# Changes to a minibinder against a DUF2470 domain-containing protein

Target, a DUF2470 domain-containing protein from Pseudomonadota: MMNISTSLSTALSQSIVEHMNKDHKQALADYVRAYSEYQTFDDVEMVAIHTRHIDLEIVTGEGKVAVAIPLPESANDVSNARQALVILAHESRRTLAKRAQAKQEAEVSSSALEQDNNG

Starting minibinder, 86 residues: SNLIKKALKKRKLGGRPLTEKEIDRIEKVFEKTLKRVRKKNPNISLKDLVVATAFELLDKLGGMDNPAYDKLITEELVKEMIKAAQ

Predicted structure:
């Protein structure tokens, strides 16, 4: 069985990491909130992108924490790497939206409040 | 560069050719991004320069919300980008 694994070059990997940290900090935060137990933190950075996962680092009140998140698609070339990061962003936002909706419904049930009449 | 525009005129995405406006925008973003990456990385290889430029190009075109350009970059287009970057 041939054990072939395609991977991003070091230069491409570094360029992706730098670009995500510069322009997409919100997406990185969404990834962490959706795929880890950490919901609040002072900062997030992408540390590395690999074929099948990304490594992030968050800053909490208790220090720096490493977070690894699986990619939904292989990041084996430029188009696939972008697609994986975009899919991950969409899935993260969907998960967070569902979580927020479920929390709101639970709060409405327990408080007996149906609507804010002050508008 | 006319090399990139010529290659883009042959490109179809989702069963349609790129519009003239799309081709002009893609070429402009490619040239601007190539310059910036090269300036920041003066010893970067030509292949790595083009691939990094291509990633940033895709991000500029679609961001995190628009998938229309996700399949824009093919091996054939990368070859033309390398020629254009020389």
């Amino acid at each position: 069985m041939m054990n072939i694994s395609t991977s991003l070059s070091t230069a491409l990997s570094q360029s992706i990491v730098e670009h995500m940290n510069k322009d997409h900090k919100q997406a990185l935060a969404d990834y962490v909130r959706a795929y880890s137990e950490y919901q609040t933190f002072d900062d997030v950075e992408m540390v590395a992108i690999h074929t099948r996962h990304i490594d992030l680092e968050i800053v909490t009140g208790e220090g720096k924490v490493a977070v690894a998140i699986p990619l939904p698609e292989s990041a084996n070339d430029v188009s696939n790497a972008r697609q994986a990061l975009v899919i991950l962003a969409h899935e993260s936002r969907r998960t967070l939206a569902k979580r927020a909706q479920a929390k709101q419904e639970a709060e409405v049930s327990s408080s007996a409040l149906e609507q804010d009449n002050n508008g | 560069s006319n090399l990139i525009k010529k290659a883009l005129k042959k490109r179809k995405l989702g069963g349609r050719p790129l519009t003239e406006k799309e081709i002009d925008r893609i070429e402009k973003v490619f040239e601007k991004t190539l310059k910036r990456v090269r300036k920041k990385n003066p010893n970067i290889s030509l292949k790595d320069l083009v691939v990094a430029t291509a990633f940033e190009l895709l991000d500029k075109l679609g961001g995190m919300d628009n998938p229309a350009y996700d399949k824009l970059i093919t091996e054939e287009l990368v070859k033309e980008m390398i020629k254009a970057a020389q």

The site is helical. The target offers nonpolar side chains (Ile16, Met20, Val78, Leu85, Val86) among histidines (His19, His24, His90) and charged residues (Asp23, Arg82, Arg93). The starting binder, the first working design, meets them mainly with helix 3, the following loop and helix 4. Every structure here is predicted, and every binding outcome is computed from those structures rather than measured.

## Pro67 to Leu

The binder with Pro67 to Leu should bind more avidly than the starting design. In helix 4, proline makes no lasting contact, whereas leucine rests against target Arg82, Gln83 and Val86. Its longer nonpolar side chain probably covers surface that proline cannot reach. This mutant becomes the working design.

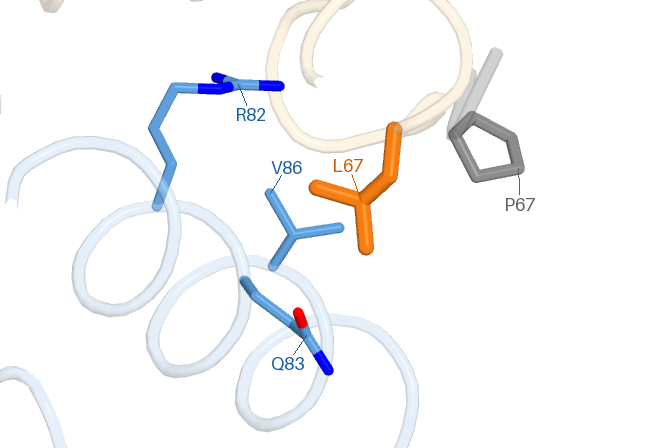
Pro67 to Leu beside target Arg82, Gln83 and Val86, with the old side chain gray, the new one orange and target residues blue. The close-ups each come from a single predicted structure, whose polar contacts are dashed; some don't hold up in repeat predictions, and the text doesn't count them.

## Ala54 to Leu and Leu67 to Pro

Predicted binding after Ala54 to Leu and Leu67 to Pro is much weaker. Ala54, in helix 3, only grazes target Val78, and the mutant cannot be placed reliably. Losing the Leu67 packing plausibly contributes, but the effect of Leu54 is not isolated. Neither change is kept.

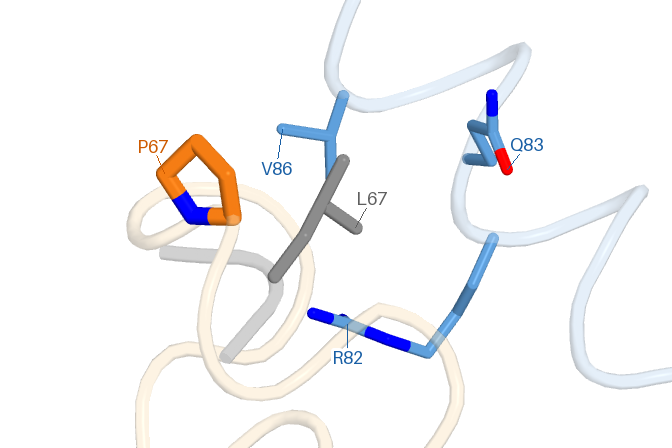
Leu67 to Pro, overlaid on the earlier pose, with target Arg82, Gln83 and Val86.

## Asp70 to Gln

Modelled binding with Asp70 to Gln worsens sharply. Asp70, in helix 4, lies against target Arg82 and forms a salt bridge with it. With neutral glutamine, no dependable binding mode emerges, suggesting that the charge pair helps anchor the binder. Asp70 stays.

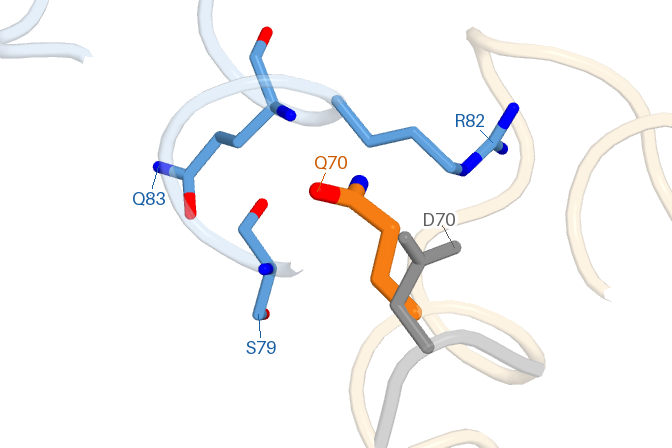
Asp70 to Gln, overlaid on the earlier pose, with target Ser79, Arg82 and Gln83.

## Ala54 to Arg

For Ala54 to Arg, the computed result is a gain in binding over the working design. A glancing contact with target Val78 gives way to an equally faint one with Ser79. The binder also loses packing against target Ala11 and Leu12, and its Asp59 loses a salt bridge to target Arg82. These contacts do not explain the gain. Arg54 is carried forward.

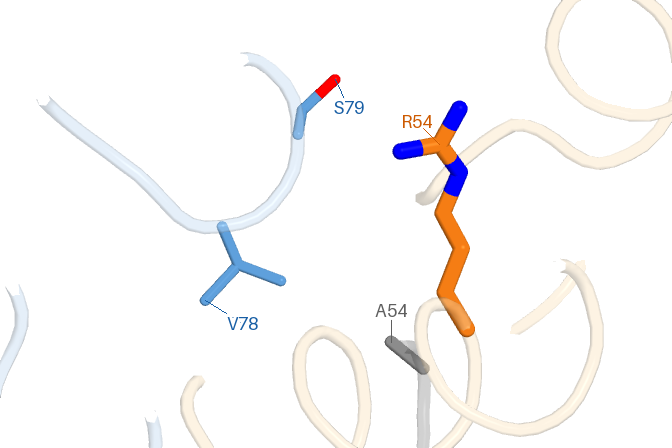
Ala54 to Arg beside target Val78 and Ser79.

## Leu58 to Ala

Given Leu58 to Ala, expected binding is greatly diminished. Leu58, in helix 3, leans on target Arg82. Alanine still touches that arginine and makes a backbone hydrogen bond with it, but binder Asn66 loses its own. The methyl group may support Arg82 too poorly. Leu58 stays.

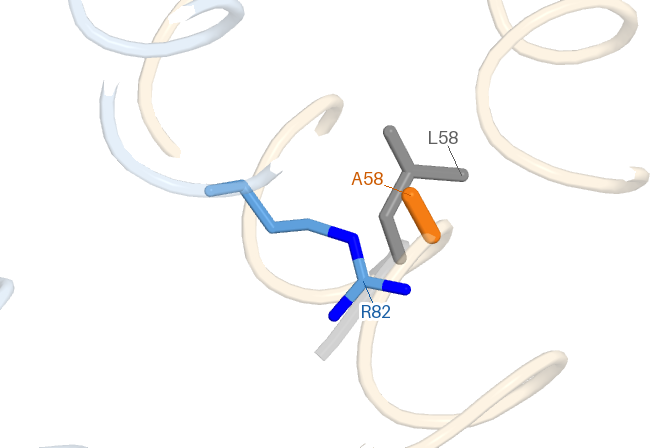
Leu58 to Ala beside target Arg82.

## Leu58 to Phe

The binder with Leu58 to Phe should bind far less avidly than the working design. Phenylalanine keeps the contact with target Arg82, adds a backbone hydrogen bond there and reaches Ser79. Despite touching more, a rigid ring may fit this space less well than leucine. The change is dropped.

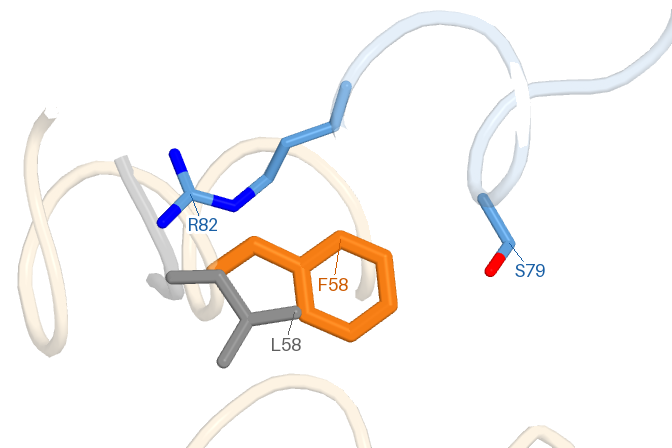
Leu58 to Phe beside target Ser79 and Arg82.

## Asp59 to Leu

Binding after Asp59 to Leu is predicted to be much weaker. Asp59, in helix 3, sits against target His19 and His24 and hydrogen-bonds to His24. Leucine touches both histidines and removes a negative charge near target Asp23, but cannot make that bond. The polar interaction seems to outweigh any relief from repulsion. Asp59 stays.

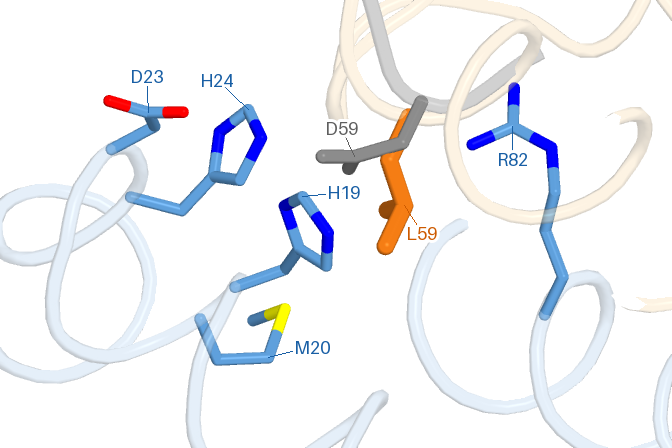
Asp59 to Leu among target His19, Asp23, His24 and Arg82.

## Leu58 to Glu and Asp59 to Tyr

Computed binding with Leu58 to Glu and Asp59 to Tyr worsens greatly. Glu58 still meets target Arg82 but forms no salt bridge. Tyr59 touches target His19, Met20 and Arg82 without the His24 hydrogen bond, while binder Phe55 loses contact with His19 and Arg82, perhaps through crowding. Either change could be responsible, and both are dropped.

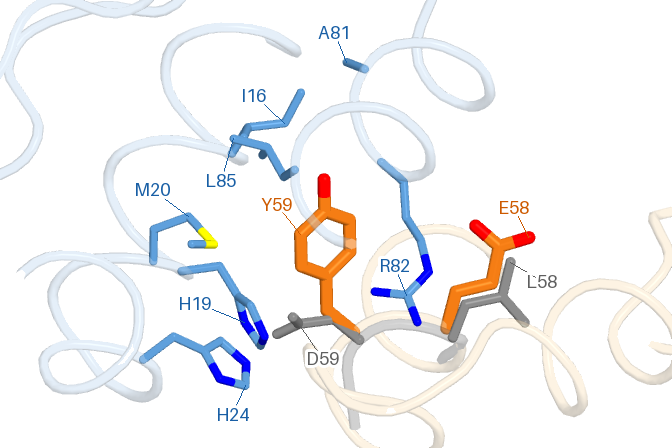
Leu58 to Glu and Asp59 to Tyr among target His19, Met20, His24 and Arg82.

## Leu58 to Arg and Lys60 to Thr

For Leu58 to Arg with Lys60 to Thr, the predicted result is a loss of binding relative to the working design. Arg58 stays against target Arg82 and adds a hydrogen bond to Ser79. Lys60, in helix 3, forms a salt bridge with target Asp23 despite lying near target Lys22; threonine makes no lasting contact. The cost may come from losing that bridge, the leucine or both. Neither change is kept.

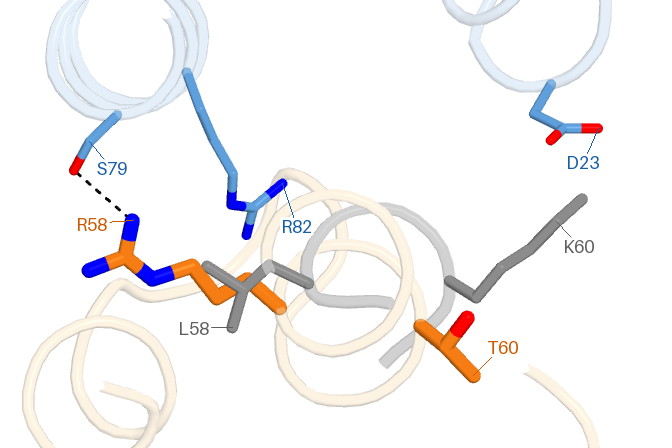
Leu58 to Arg and Lys60 to Thr with target Asp23, Ser79 and Arg82.

## Phe55 to Arg

Given Phe55 to Arg, binding is expected to fall steeply. From helix 3, the phenyl ring spans target Ile16, His19, Val78 and Arg82, whereas the mutant has no trustworthy placement. A positive charge probably suits neither the nonpolar patch nor the neighbouring target arginine. The change is dropped.

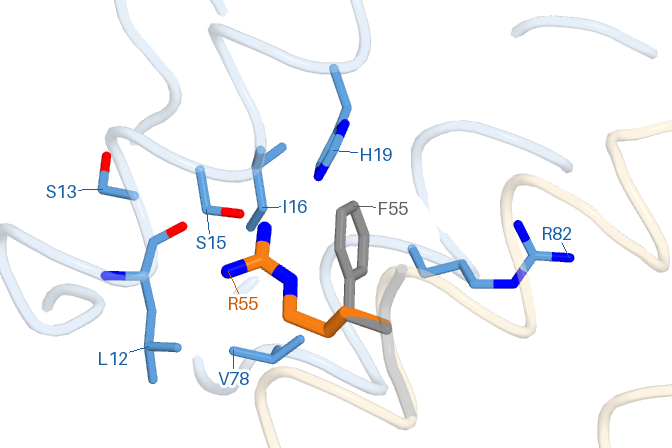
Phe55 to Arg, overlaid on the earlier pose, with target Ile16, His19, Val78 and Arg82.

## Asp65 to Asn

The binder with Asp65 to Asn should bind about as avidly as the working design. Either residue at this loop position makes a backbone hydrogen bond with target His90, so the charge appears dispensable. The working design keeps Asp65.

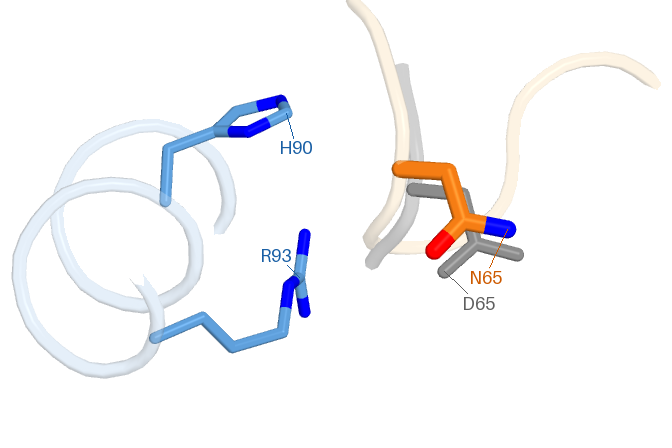
Asp65 to Asn beside target His90 and Arg93.

## Ala52 to Ser and Phe55 to Tyr

Modelled binding after Ala52 to Ser and Phe55 to Tyr is stronger. Position 52, in helix 3, has no persistent target contact before or after. Tyr55 preserves the ring's contacts with target Ile16, His19, Val78 and Arg82, and binder Leu58 gains a backbone hydrogen bond with Arg82. A hydroxyl may suit this partly polar patch, but neither change can be credited alone. Both enter the working design.

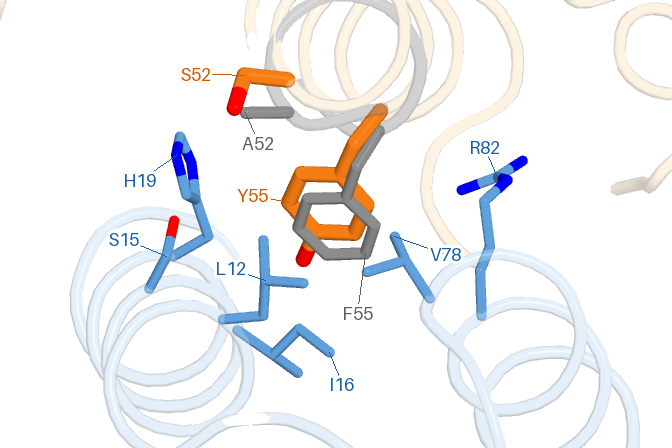
Ala52 to Ser and Phe55 to Tyr with target Ile16, His19, Val78 and Arg82.

## Val51 to Gln

Predicted binding with Val51 to Gln worsens. Both side chains reach target Val78 from helix 3, and the mutant gains a salt bridge from binder Lys40 to target Glu18. The contacts give no clear cause, though compact, nonpolar valine may match Val78 better than a flexible amide does. Val51 stays.

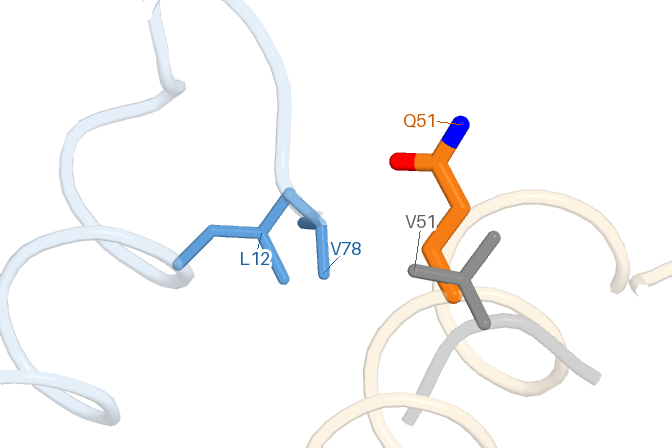
Val51 to Gln beside target Leu12 and Val78.

## Leu58 to Ala in the Ser52, Tyr55 background

For Leu58 to Ala in this background, the computed result is a large loss of binding. Alanine retains the contacts with target Arg82, but binder Asn66 again loses its backbone hydrogen bond there, and binder Glu56 leaves target His19. The repeat suggests that leucine's bulk helps organise the surrounding interface. Leu58 stays.

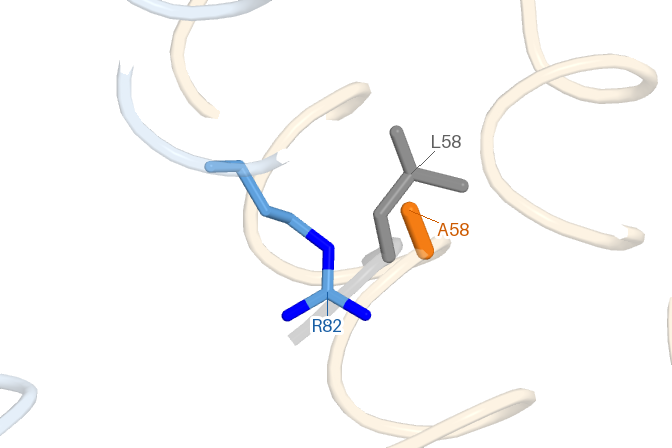
Leu58 to Ala next to target Arg82.

## Met64 to Arg

Given Met64 to Arg, expected binding is severely diminished. From the loop, methionine nestles among target Met20, His24, Ala27, Leu85 and Val86, and makes a backbone hydrogen bond with Arg93. The mutant's position on the target is uncertain, plausibly because this largely nonpolar pocket disfavors a buried charge. Met64 stays.

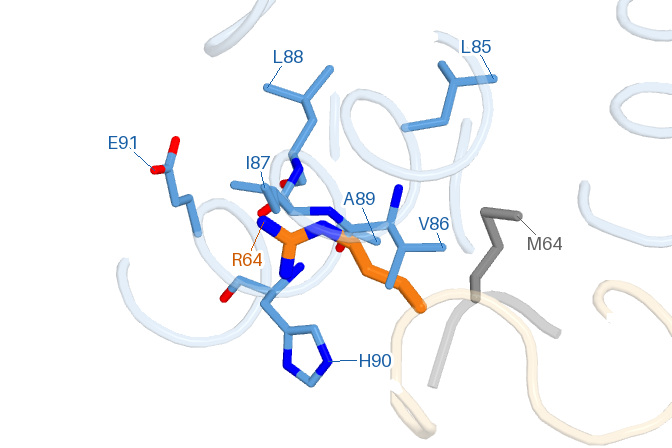
Met64 to Arg, overlaid on the earlier pose, with target Leu85, Val86, Ala89 and His90.

## Asn66 to Tyr

The binder with Asn66 to Tyr should bind far less avidly than the working design. Asn66 makes a backbone hydrogen bond with target Arg82, and with tyrosine no convincing complex emerges. Asparagine readily adopts unusual backbone angles, so a bulky aromatic replacement may distort the loop. Asn66 stays.

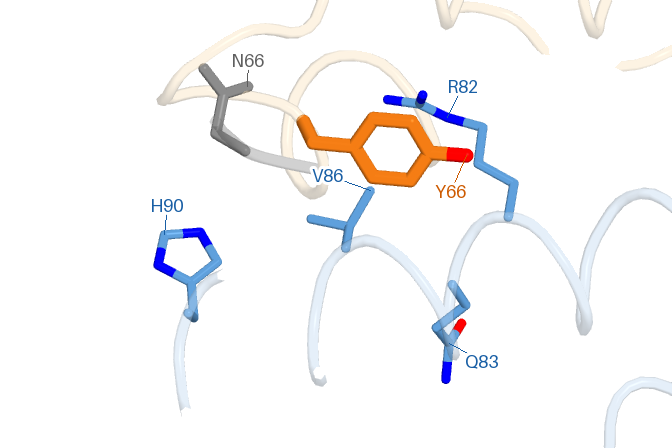
Asn66 to Tyr, overlaid on the earlier pose, with target Arg82, Gln83, Val86 and His90.

## The final design

The best design overall carries Ala52 to Ser, Ala54 to Arg, Phe55 to Tyr and Pro67 to Leu. Its interface is modelled with confidence, and its predicted binding is far better than that of the start.

Final sequence: SNLIKKALKKRKLGGRPLTEKEIDRIEKVFEKTLKRVRKKNPNISLKDLVVSTRYELLDKLGGMDNLAYDKLITEELVKEMIKAAQ

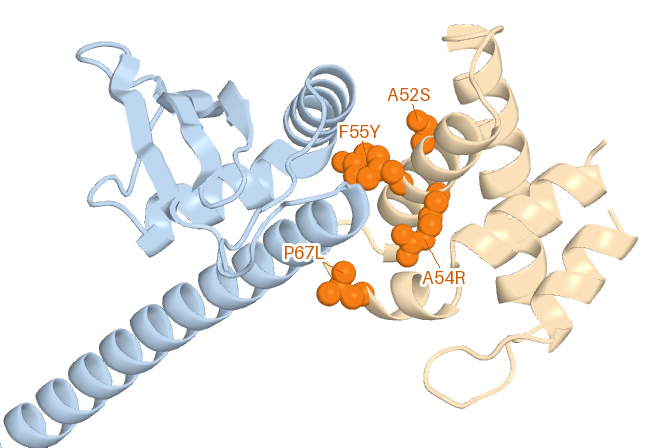
The final complex, with the target pale blue, the binder pale orange and side chains that differ from the start as orange spheres.

## What this target wants from a binder

The predictions favor a binder that surrounds target Arg82, with leucine at binder position 58, a negative charge at 70, and backbone hydrogen bonds from 58, Gly63 and Asn66. They also favor covering the target's nonpolar surface: an aromatic ring at 55 against Ile16 and Val78, valine at 51 against Val78, methionine at 64 among Met20, Leu85 and Val86, and leucine at 67 over Gln83 and Val86. Aspartate at 59 supplies a hydrogen bond to target His24. Arginine is preferred to alanine at 54 for unclear reasons, and 65 accepts aspartate or asparagine.

The predictions disfavor arginine at binder positions 55 and 64, a smaller or aromatic side chain at 58, leucine at 59, glutamine at 51 or 70, and tyrosine at 66. Across these mutants, shape and chemical fit appear to matter more than extra contacts.